# Mutations in a nanobody directed at a glycerol operon regulator

A lone phenylalanine is the only aromatic residue in the site considered here, a patch of helix and loop on the glycerol operon regulatory protein of Bacillales. The binder is a nanobody (VHH) of 119 residues. All structures and all changes in binding come from computation, and none has been checked by experiment.

Target sequence: MSKDKEERKRFSTLENALHVLELFSVEEPELGISEIANKLGIANSTAHRLVTSLRSEGFITKDAHTNLYRLGTSILALGNVIIKHSKIYNISQSILKSLVQQTNETAHIAVLREFEAMYLNKIVCSHPVRLLSYIGKCNPVHCTSTGQVLLAHQSKRFIEELFQKKLQRYTSKTIIDPASLLDRLQKIKKQGYALSVEELHKGVSSISAPIYNLKGNVIASVTIAGPVQRINNNMTSNLVKSVIQSANEISQLLHYK

Starting nanobody: QVQLVESGGGLVQAGGSLRLSCAASGSTLIYIDMGWYRQAPGKQRELVATILLLGTTDYADSVKGRFTISRDNAKNTVYLQMNSLKPEDTAVYYCRHRANSRGREYDYWGQGTQVTVSS

The predicted pose of the binder on its target:
């Protein structure tokens, strides 16, 4: 007997319970038991048992009208702890508002999560592009200026691991070739910012700059995003300066507190 | 057409050294990894060493400390420095180059080079 059956079952049960929670999103906020089971590749009875346990602890609730499940208020309580103690979220609020005022473009902060950039904060401008973006949303790291700034400062091993994956094409302008992406990352590291023109969404451009911790490591990116008509190679100089300045201000505040 | 050309194999006394090289001709691709595999008579082909685009290496346990893989990206060439050779290292050694470019995957193998270690 190479492994204890009970030990393996407990790890699998915990992993499945966590995966149940991760199935919920802004796009799909309610799910039934059969849908949960299908998405996880588990039996309906297993999904029901997991949901029942999560429900008893307040992590999942059942809508009495639809009989579908959604995330419960224990998740909200945990999220509030994160927000209230997030130094970068709290520091970045006023600086992002200023950036939006200066550029008239939507601004956000993102952090690296696996091979994705996850939005941590967002301030919407008065005339935004139509983007489905929200705190917690993830985009692949290779296809946005947000992700490319983060990626440019990762270890060689991390970048090499990314290249083992097939990079998905989202538009005709998405960089999916490792050589081309490396050239882009080197340019970003040299110039201190990234410009992305329609690489994830047609008609959308973005400018991003790195946020540094005390040790000089890049821990986040600050970004403006808007229509390609307003953010393009011919119009970027002042926008770039604003984004870099905001990144530096956030970095400086992180250093002193 | 891309061809991988191995060189540096041959006969050597136990404890000796050999340096294998493998160049990719006719290619402008940037390879995400390069590697060496070996196959002894009657055995399955096994990984010996890999080296990734930016220099990260991985080695089979049986060769750690004795073999060193390196690459020259400008020449699309991978090398295997084999020191402290043992009779168990006797095999045909194959190089492999992999690339992902413009949504296509490329996976090339060389024809192999014989390494024989006498006791």

Residues are numbered sequentially along each chain, not by an antibody scheme. Mutations are always in the nanobody, mostly in its binding loops, CDR1 to CDR3. Each candidate is made from and compared with the baseline, the best design up to that point.

## Candidate 1: Asp33 to Asn

Asp33 lies in CDR1 and has no assignable contacts, because the starting design cannot be placed reliably on the target. Its replacement by asparagine is disfavored by the calculation. Removing the charge leaves the placement just as uncertain, so no structural explanation is available.

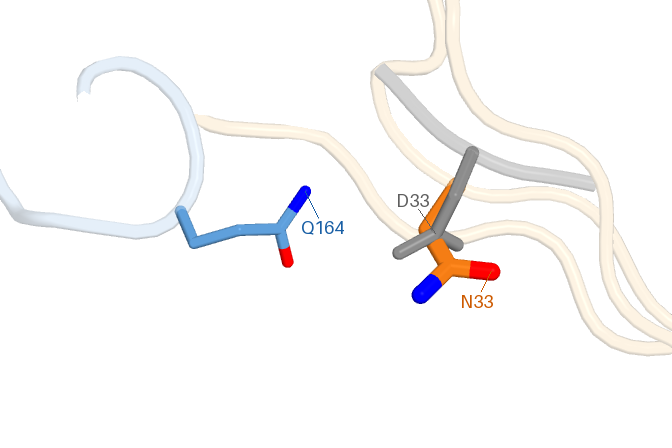
Asp33 to Asn beside target Gln164, with the old side chain in gray, the new one in orange and target residues in blue. Here and below, any dashes link polar atoms that lie close in one sampled model; the description keeps to bonds found in a majority of the models.

## Candidate 2: Asp33 to Leu

The same aspartate, still without known partners, becomes a hydrophobic leucine. This candidate is inferior by the score. It too lacks a dependable binding mode, and the starting design remains the baseline.

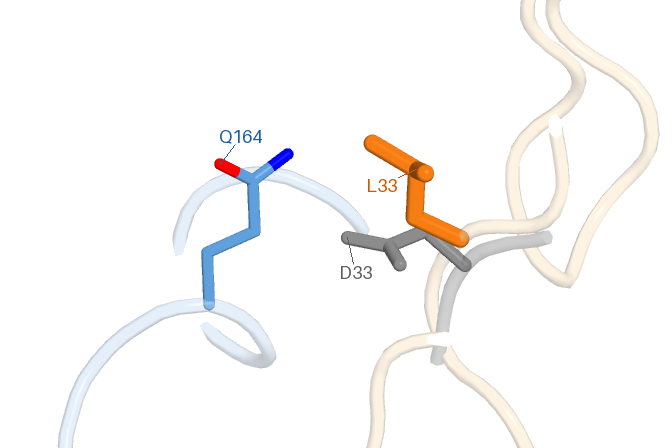
Asp33 to Leu, shown with target Gln164.

## Candidate 3: Ile32 to Thr and Leu53 to Ala

Two hydrophobic residues, Ile32 in CDR1 and Leu53 in CDR2, are made smaller, and neither has defined contacts beforehand. The predicted effect is negative. The complex stays unresolved, and the loss cannot be assigned to either mutation.

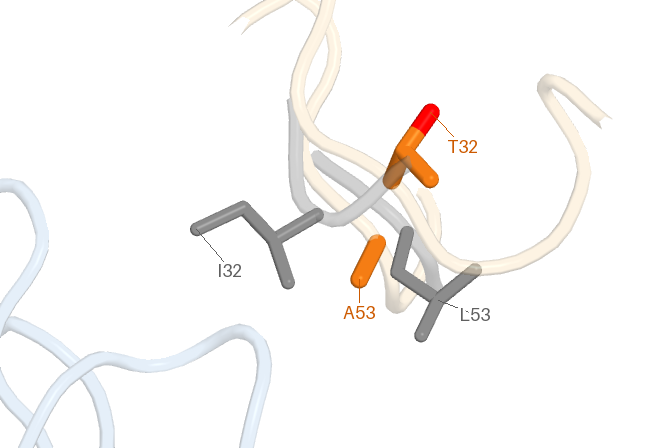
Ile32 to Thr and Leu53 to Ala, with the old binder laid onto the new pose and no target residue near enough to draw.

## Candidate 4: Arg102 to Gly

Arg102, in CDR3, also has no established partner, and glycine removes its long, charged side chain. The mutation is predicted to be advantageous and enters the baseline. A credible complex now emerges, in which Gly102 grazes target Ile176. With so little direct contact, the gain plausibly comes from removing bulk or positive charge near a lysine-rich stretch of the target, or from freeing the loop's backbone.

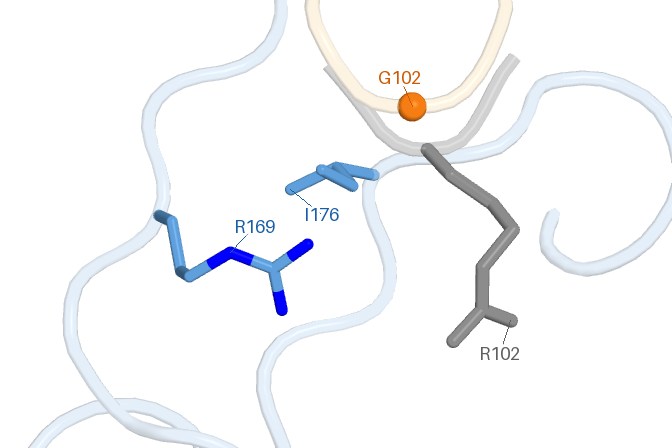
Arg102 to Gly, shown with target Arg169 and Ile176.

## Candidate 5: Ile32 to Val

In the new baseline, Ile32 rests against target Phe163, Gln164 and Pro178. Valine shortens it by one carbon. Predicted affinity is much lower, and the nanobody can no longer be placed with confidence. At this stage the interface may be too marginal to absorb even a small loss of packing.

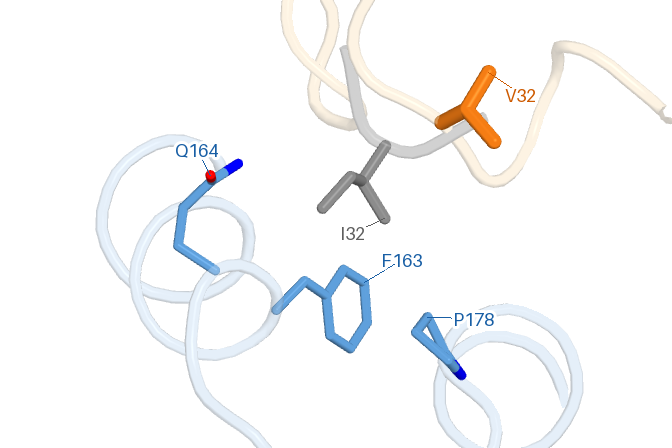
Ile32 to Val, with the variant laid onto the earlier design's pose beside target Phe163, Gln164 and Pro178.

## Candidate 6: Met34 to Gln

Met34 of CDR1 makes no persistent contact with the target. The glutamine variant is superior by the score and becomes the baseline. Gln34 has no steady partner either, but the interface changes elsewhere. Nanobody Asp58 forms a salt bridge with target Arg157 and Asn100 settles against target Pro178, while Ile32 loses touch with target Gln164. This position usually faces the nanobody's core, so the benefit may come from a shift in how the loops sit.

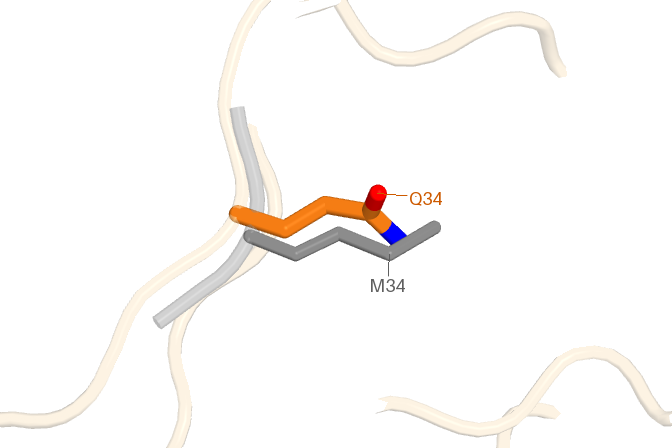
Met34 to Gln, with no target residue close enough to be drawn.

## Candidate 7: Leu54 to Gln

Leu54 of CDR2 nestles among target Lys156, Ile159, Glu160 and Leu182, and its backbone hydrogen-bonds to Glu160. Glutamine, similar in size but polar, is strongly disfavored by the calculation. No reliable pose survives. An amide is probably a poor match for a surface formed by Ile159, Leu182 and the aliphatic stems of the charged residues.

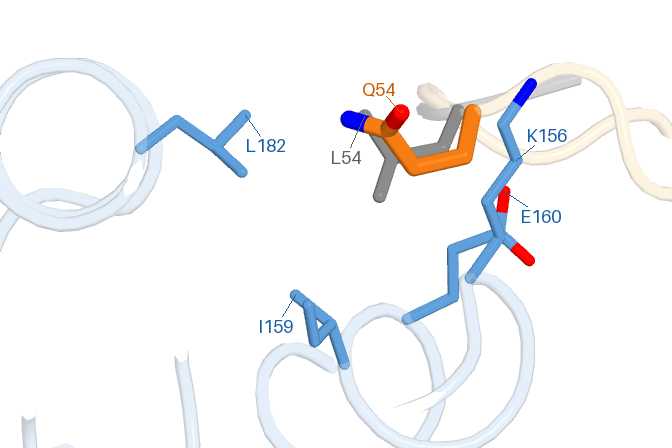
Leu54 to Gln, with the variant laid onto the earlier design's pose among target Lys156, Ile159, Glu160 and Leu182.

## Candidate 8: Leu54 to Arg

The same leucine, with the same hydrophobic and backbone contacts, is exchanged for arginine. This is predicted to be severely damaging, and the binding mode again becomes uncertain. Although arginine could in principle pair with target Glu160, it would also bring positive charge close to Lys156 and Arg157. Both substitutions suggest that this spot calls for a nonpolar side chain.

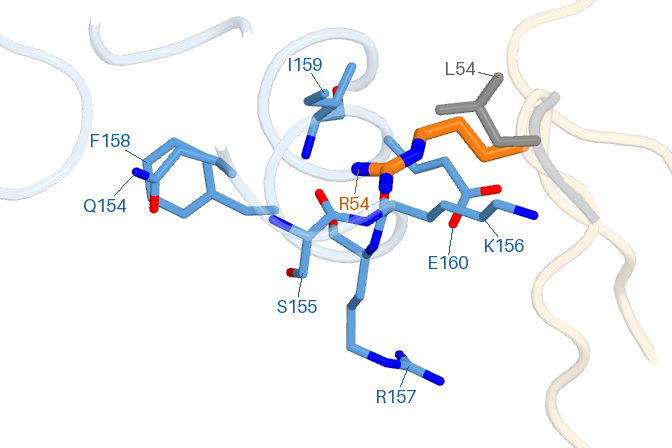
Leu54 to Arg, with the variant laid onto the earlier design's pose beside target residues including Lys156, Arg157, Ile159 and Glu160.

## Candidate 9: Thr56 to Asn

Thr56 in CDR2 hydrogen-bonds to target Glu160 through both its side chain and its backbone. Asparagine is predicted to be tolerated, with essentially no change, and the baseline keeps threonine. Asn56 still bonds to Glu160 and now lies against both it and target Arg157, but the backbone bond is gone. The gain and the loss may roughly cancel.

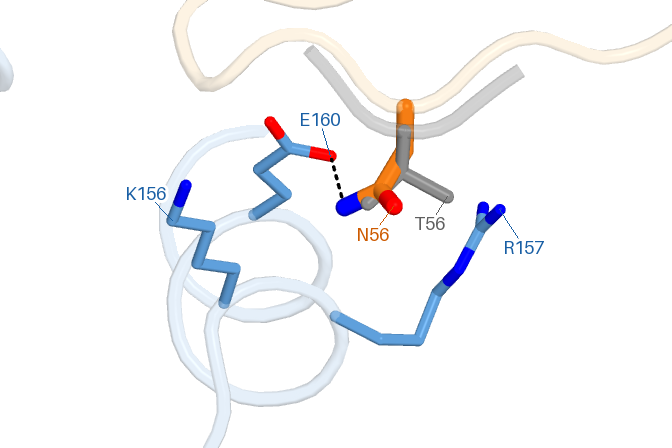
Thr56 to Asn, shown with target Lys156, Arg157 and Glu160.

## Candidate 10: Arg98 to His

Arg98 of CDR3 donates a hydrogen bond to target Gln164. With histidine in its place, predicted affinity is lower. His98 only brushes Gln164, and nanobody Leu53 loses its contact with target Leu182. The shorter, stiffer side chain probably cannot reach far enough to keep the bond.

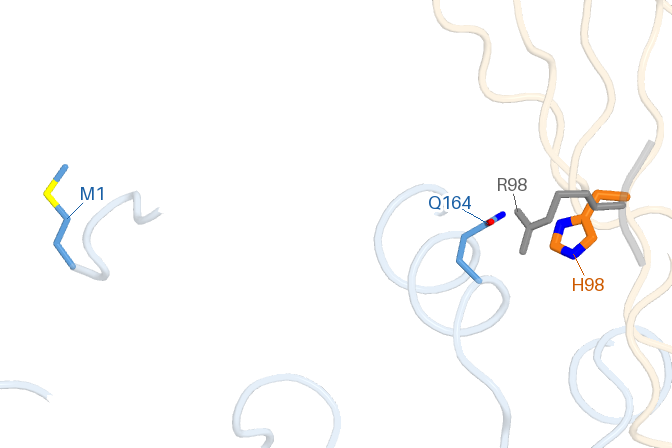
Arg98 to His, shown with target Met1 and Gln164.

## Candidate 11: Ile32 to Met

Ile32, which now touches target Phe163 and Pro178, is replaced by the longer, unbranched methionine. The predicted effect is strongly negative, and the complex loses its defined arrangement. Hydrophobicity alone is evidently insufficient, which suggests that side-chain shape matters against these rings.

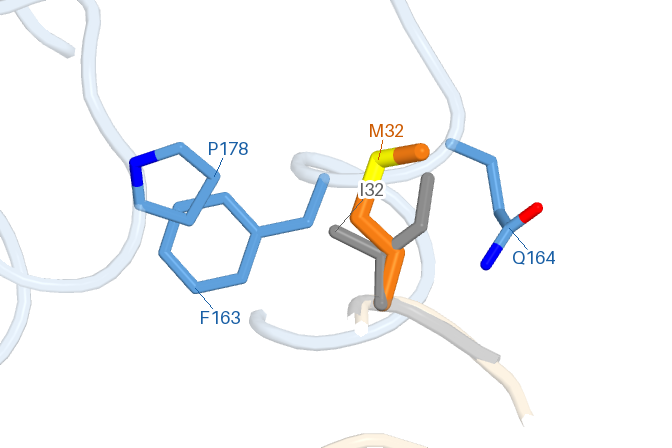
Ile32 to Met, shown with target Phe163, Gln164 and Pro178.

## Candidate 12: Thr56 to Ser

Serine keeps the hydroxyl of Thr56, whose side chain and backbone bond to target Glu160, but drops its methyl group. The calculation favors this mutation, and it is carried forward. Ser56 retains those bonds and also contacts target Arg157, while the backbone of nanobody Thr57 gains a hydrogen bond to that arginine. The smaller residue seems to let CDR2 approach the helix without giving up the backbone bond that asparagine lost.

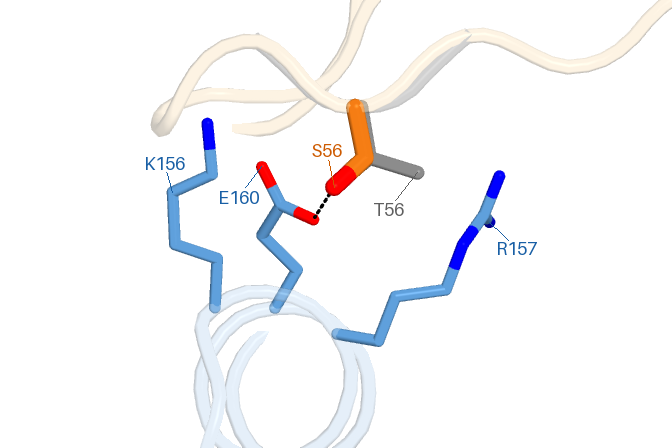
Thr56 to Ser, shown with target Lys156, Arg157 and Glu160.

## Candidate 13: Asp58 to Glu

Asp58 of CDR2 forms a salt bridge with target Arg157, and glutamate extends its side chain by one methylene. The candidate is inferior by the score. The salt bridge persists, so the contacts do not explain the decline. One possibility is that a longer, more flexible side chain costs more to hold in place.

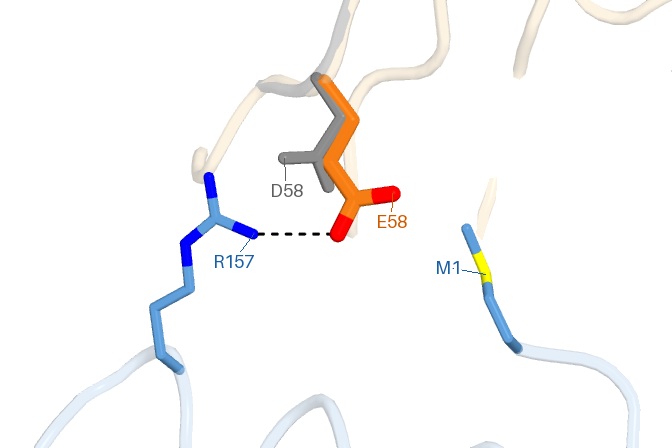
Asp58 to Glu, shown with target Met1 and Arg157.

## Candidate 14: Leu52 to Ser and Asn100 to Arg

Leu52 in CDR2 leans on target Glu160, and Asn100 in CDR3 on target Pro178. Mutating them together is predicted to be highly damaging.

Many new contacts appear nonetheless. Ser52 touches and hydrogen-bonds to Glu160. Arg100 bonds to the target backbone at Phe163, Gln164 and Lys165, and lies along Lys166 and Pro178. Nanobody Asp33 bonds to target Gln164, while Leu53 and Leu54 reach target Pro178 and Phe163, respectively. However, the backbones of nanobody Leu54, Gly55 and Ser56 all lose their hydrogen bonds to Glu160. That loss probably outweighs the additions, although neither mutation can be singled out as its cause.

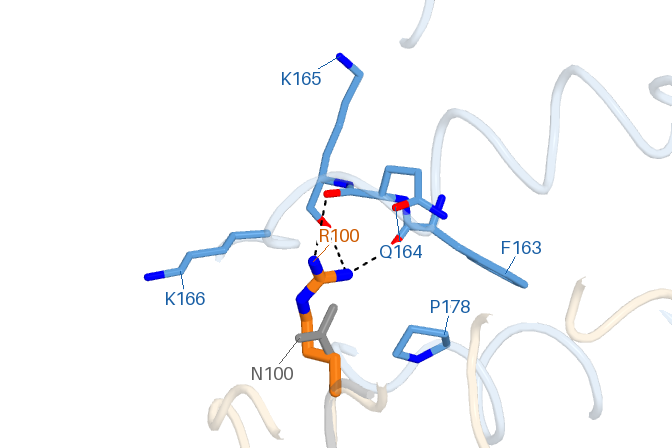
Asn100 to Arg, shown with target Phe163, Gln164, Lys165, Lys166 and Pro178.

## Candidate 15: Ile32 to Val and Asp33 to Asn

In CDR1, Ile32 contacts target Phe163 and Pro178, while Asp33 only skims target Gln164. With both mutated, predicted affinity is higher, and the pair joins the baseline.

Val32 keeps the contacts with Phe163 and Pro178 and adds a backbone hydrogen bond to Gln164, to which Asn33 also bonds. In CDR3, Arg98 gains a bond to the Gln164 backbone and Glu105 meets target Lys166. The denser network around Gln164 is a likely source of the improvement. Each mutation was disfavored alone, but in earlier baselines, so they may depend on each other or on the changes adopted since.

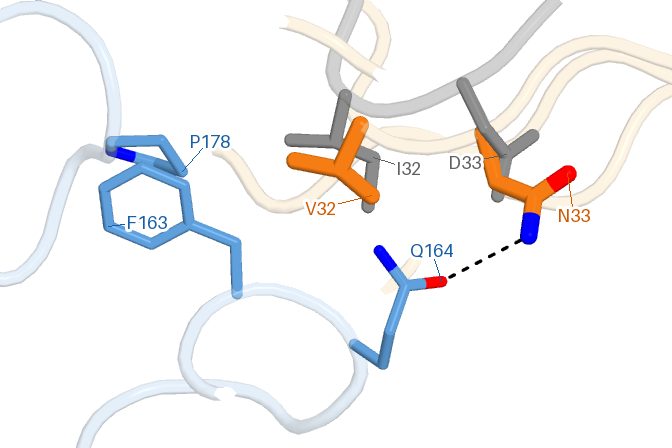
Ile32 to Val and Asp33 to Asn, shown with target Phe163, Gln164 and Pro178.

## Candidate 16: Leu52 to Trp and Gly103 to Met

Leu52 sits against target Glu160, and Gly103 of CDR3 lightly touches target Lys166 and Ile176. Both are enlarged. The resulting candidate is far inferior by the score and has no trustworthy pose. Tryptophan may crowd the helix, or methionine may obstruct or stiffen CDR3, but the two effects cannot be separated.

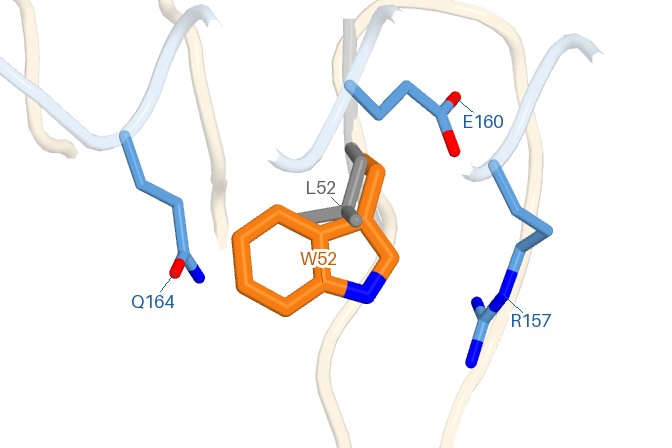
Leu52 to Trp, shown with target Arg157, Glu160 and Gln164.

## Candidate 17: Val32 to Pro

Val32 contacts target Phe163 and Pro178 and bonds to target Gln164 through its backbone. Proline here has a large negative predicted effect. Pro32 keeps only the contact with Phe163. Nanobody Arg98 loses its bonds to Gln164, and Asn100 trades its bond to the Phe163 backbone for one to the Gln164 backbone. Proline has no amide hydrogen and restricts the main chain, which probably distorts CDR1 and unsettles the neighboring CDR3.

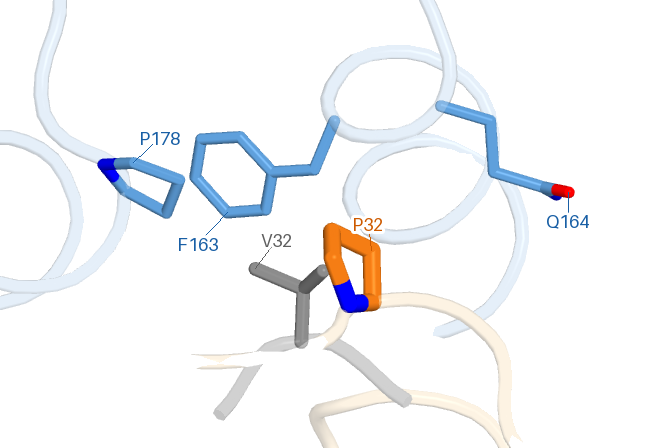
Val32 to Pro, shown with target Phe163, Gln164 and Pro178.

## The final design

Candidate 15 is the best design overall. It carries Ile32 to Val, Asp33 to Asn, Met34 to Gln, Thr56 to Ser and Arg102 to Gly. It is far superior to the starting nanobody by the score, and its interface is predicted with confidence.

Final nanobody: QVQLVESGGGLVQAGGSLRLSCAASGSTLIYVNQGWYRQAPGKQRELVATILLLGSTDYADSVKGRFTISRDNAKNTVYLQMNSLKPEDTAVYYCRHRANSGGREYDYWGQGTQVTVSS

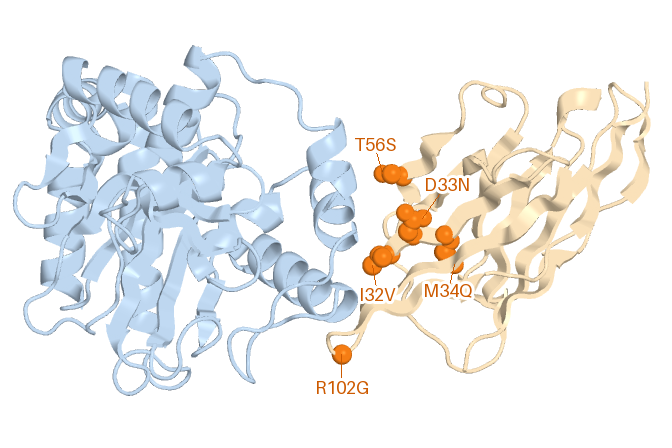
The whole final complex, with the target in pale blue, the nanobody in pale orange and the side chains that differ from the start as orange spheres.

## What the predictions favor at this site

Target Glu160 appears to anchor CDR2, accepting hydrogen bonds from the backbone of nanobody residues 54 to 56. The predictions favor keeping that geometry, with a small hydroxyl side chain at 56 and a short acid at 58 to pair with target Arg157. Leucine is preferred at 54, against target Ile159 and Leu182. Leu52 and Leu53 cover the adjacent surface, though they were mutated only in pairs with other positions.

Around target Phe163 and Pro178, the calculations prefer a compact, branched hydrophobic residue at nanobody position 32, with valine favored only alongside Asn33 in the later baseline. Target Gln164 is best served by hydrogen bonds from that asparagine, the Val32 backbone and the long Arg98. Nanobody Asn100 and Glu105 bond to the target backbone at Phe163 and Lys166, respectively. Glycine suits position 102, where its backbone reaches target Asp177, and Gln34 seems to help indirectly.

The predictions argue against polar or charged residues at 54, methionine or proline at 32, histidine at 98, a longer acid at 58, and added bulk at 52 and 103 together. They also disfavor gaining new contacts at the expense of the backbone bonds to target Glu160.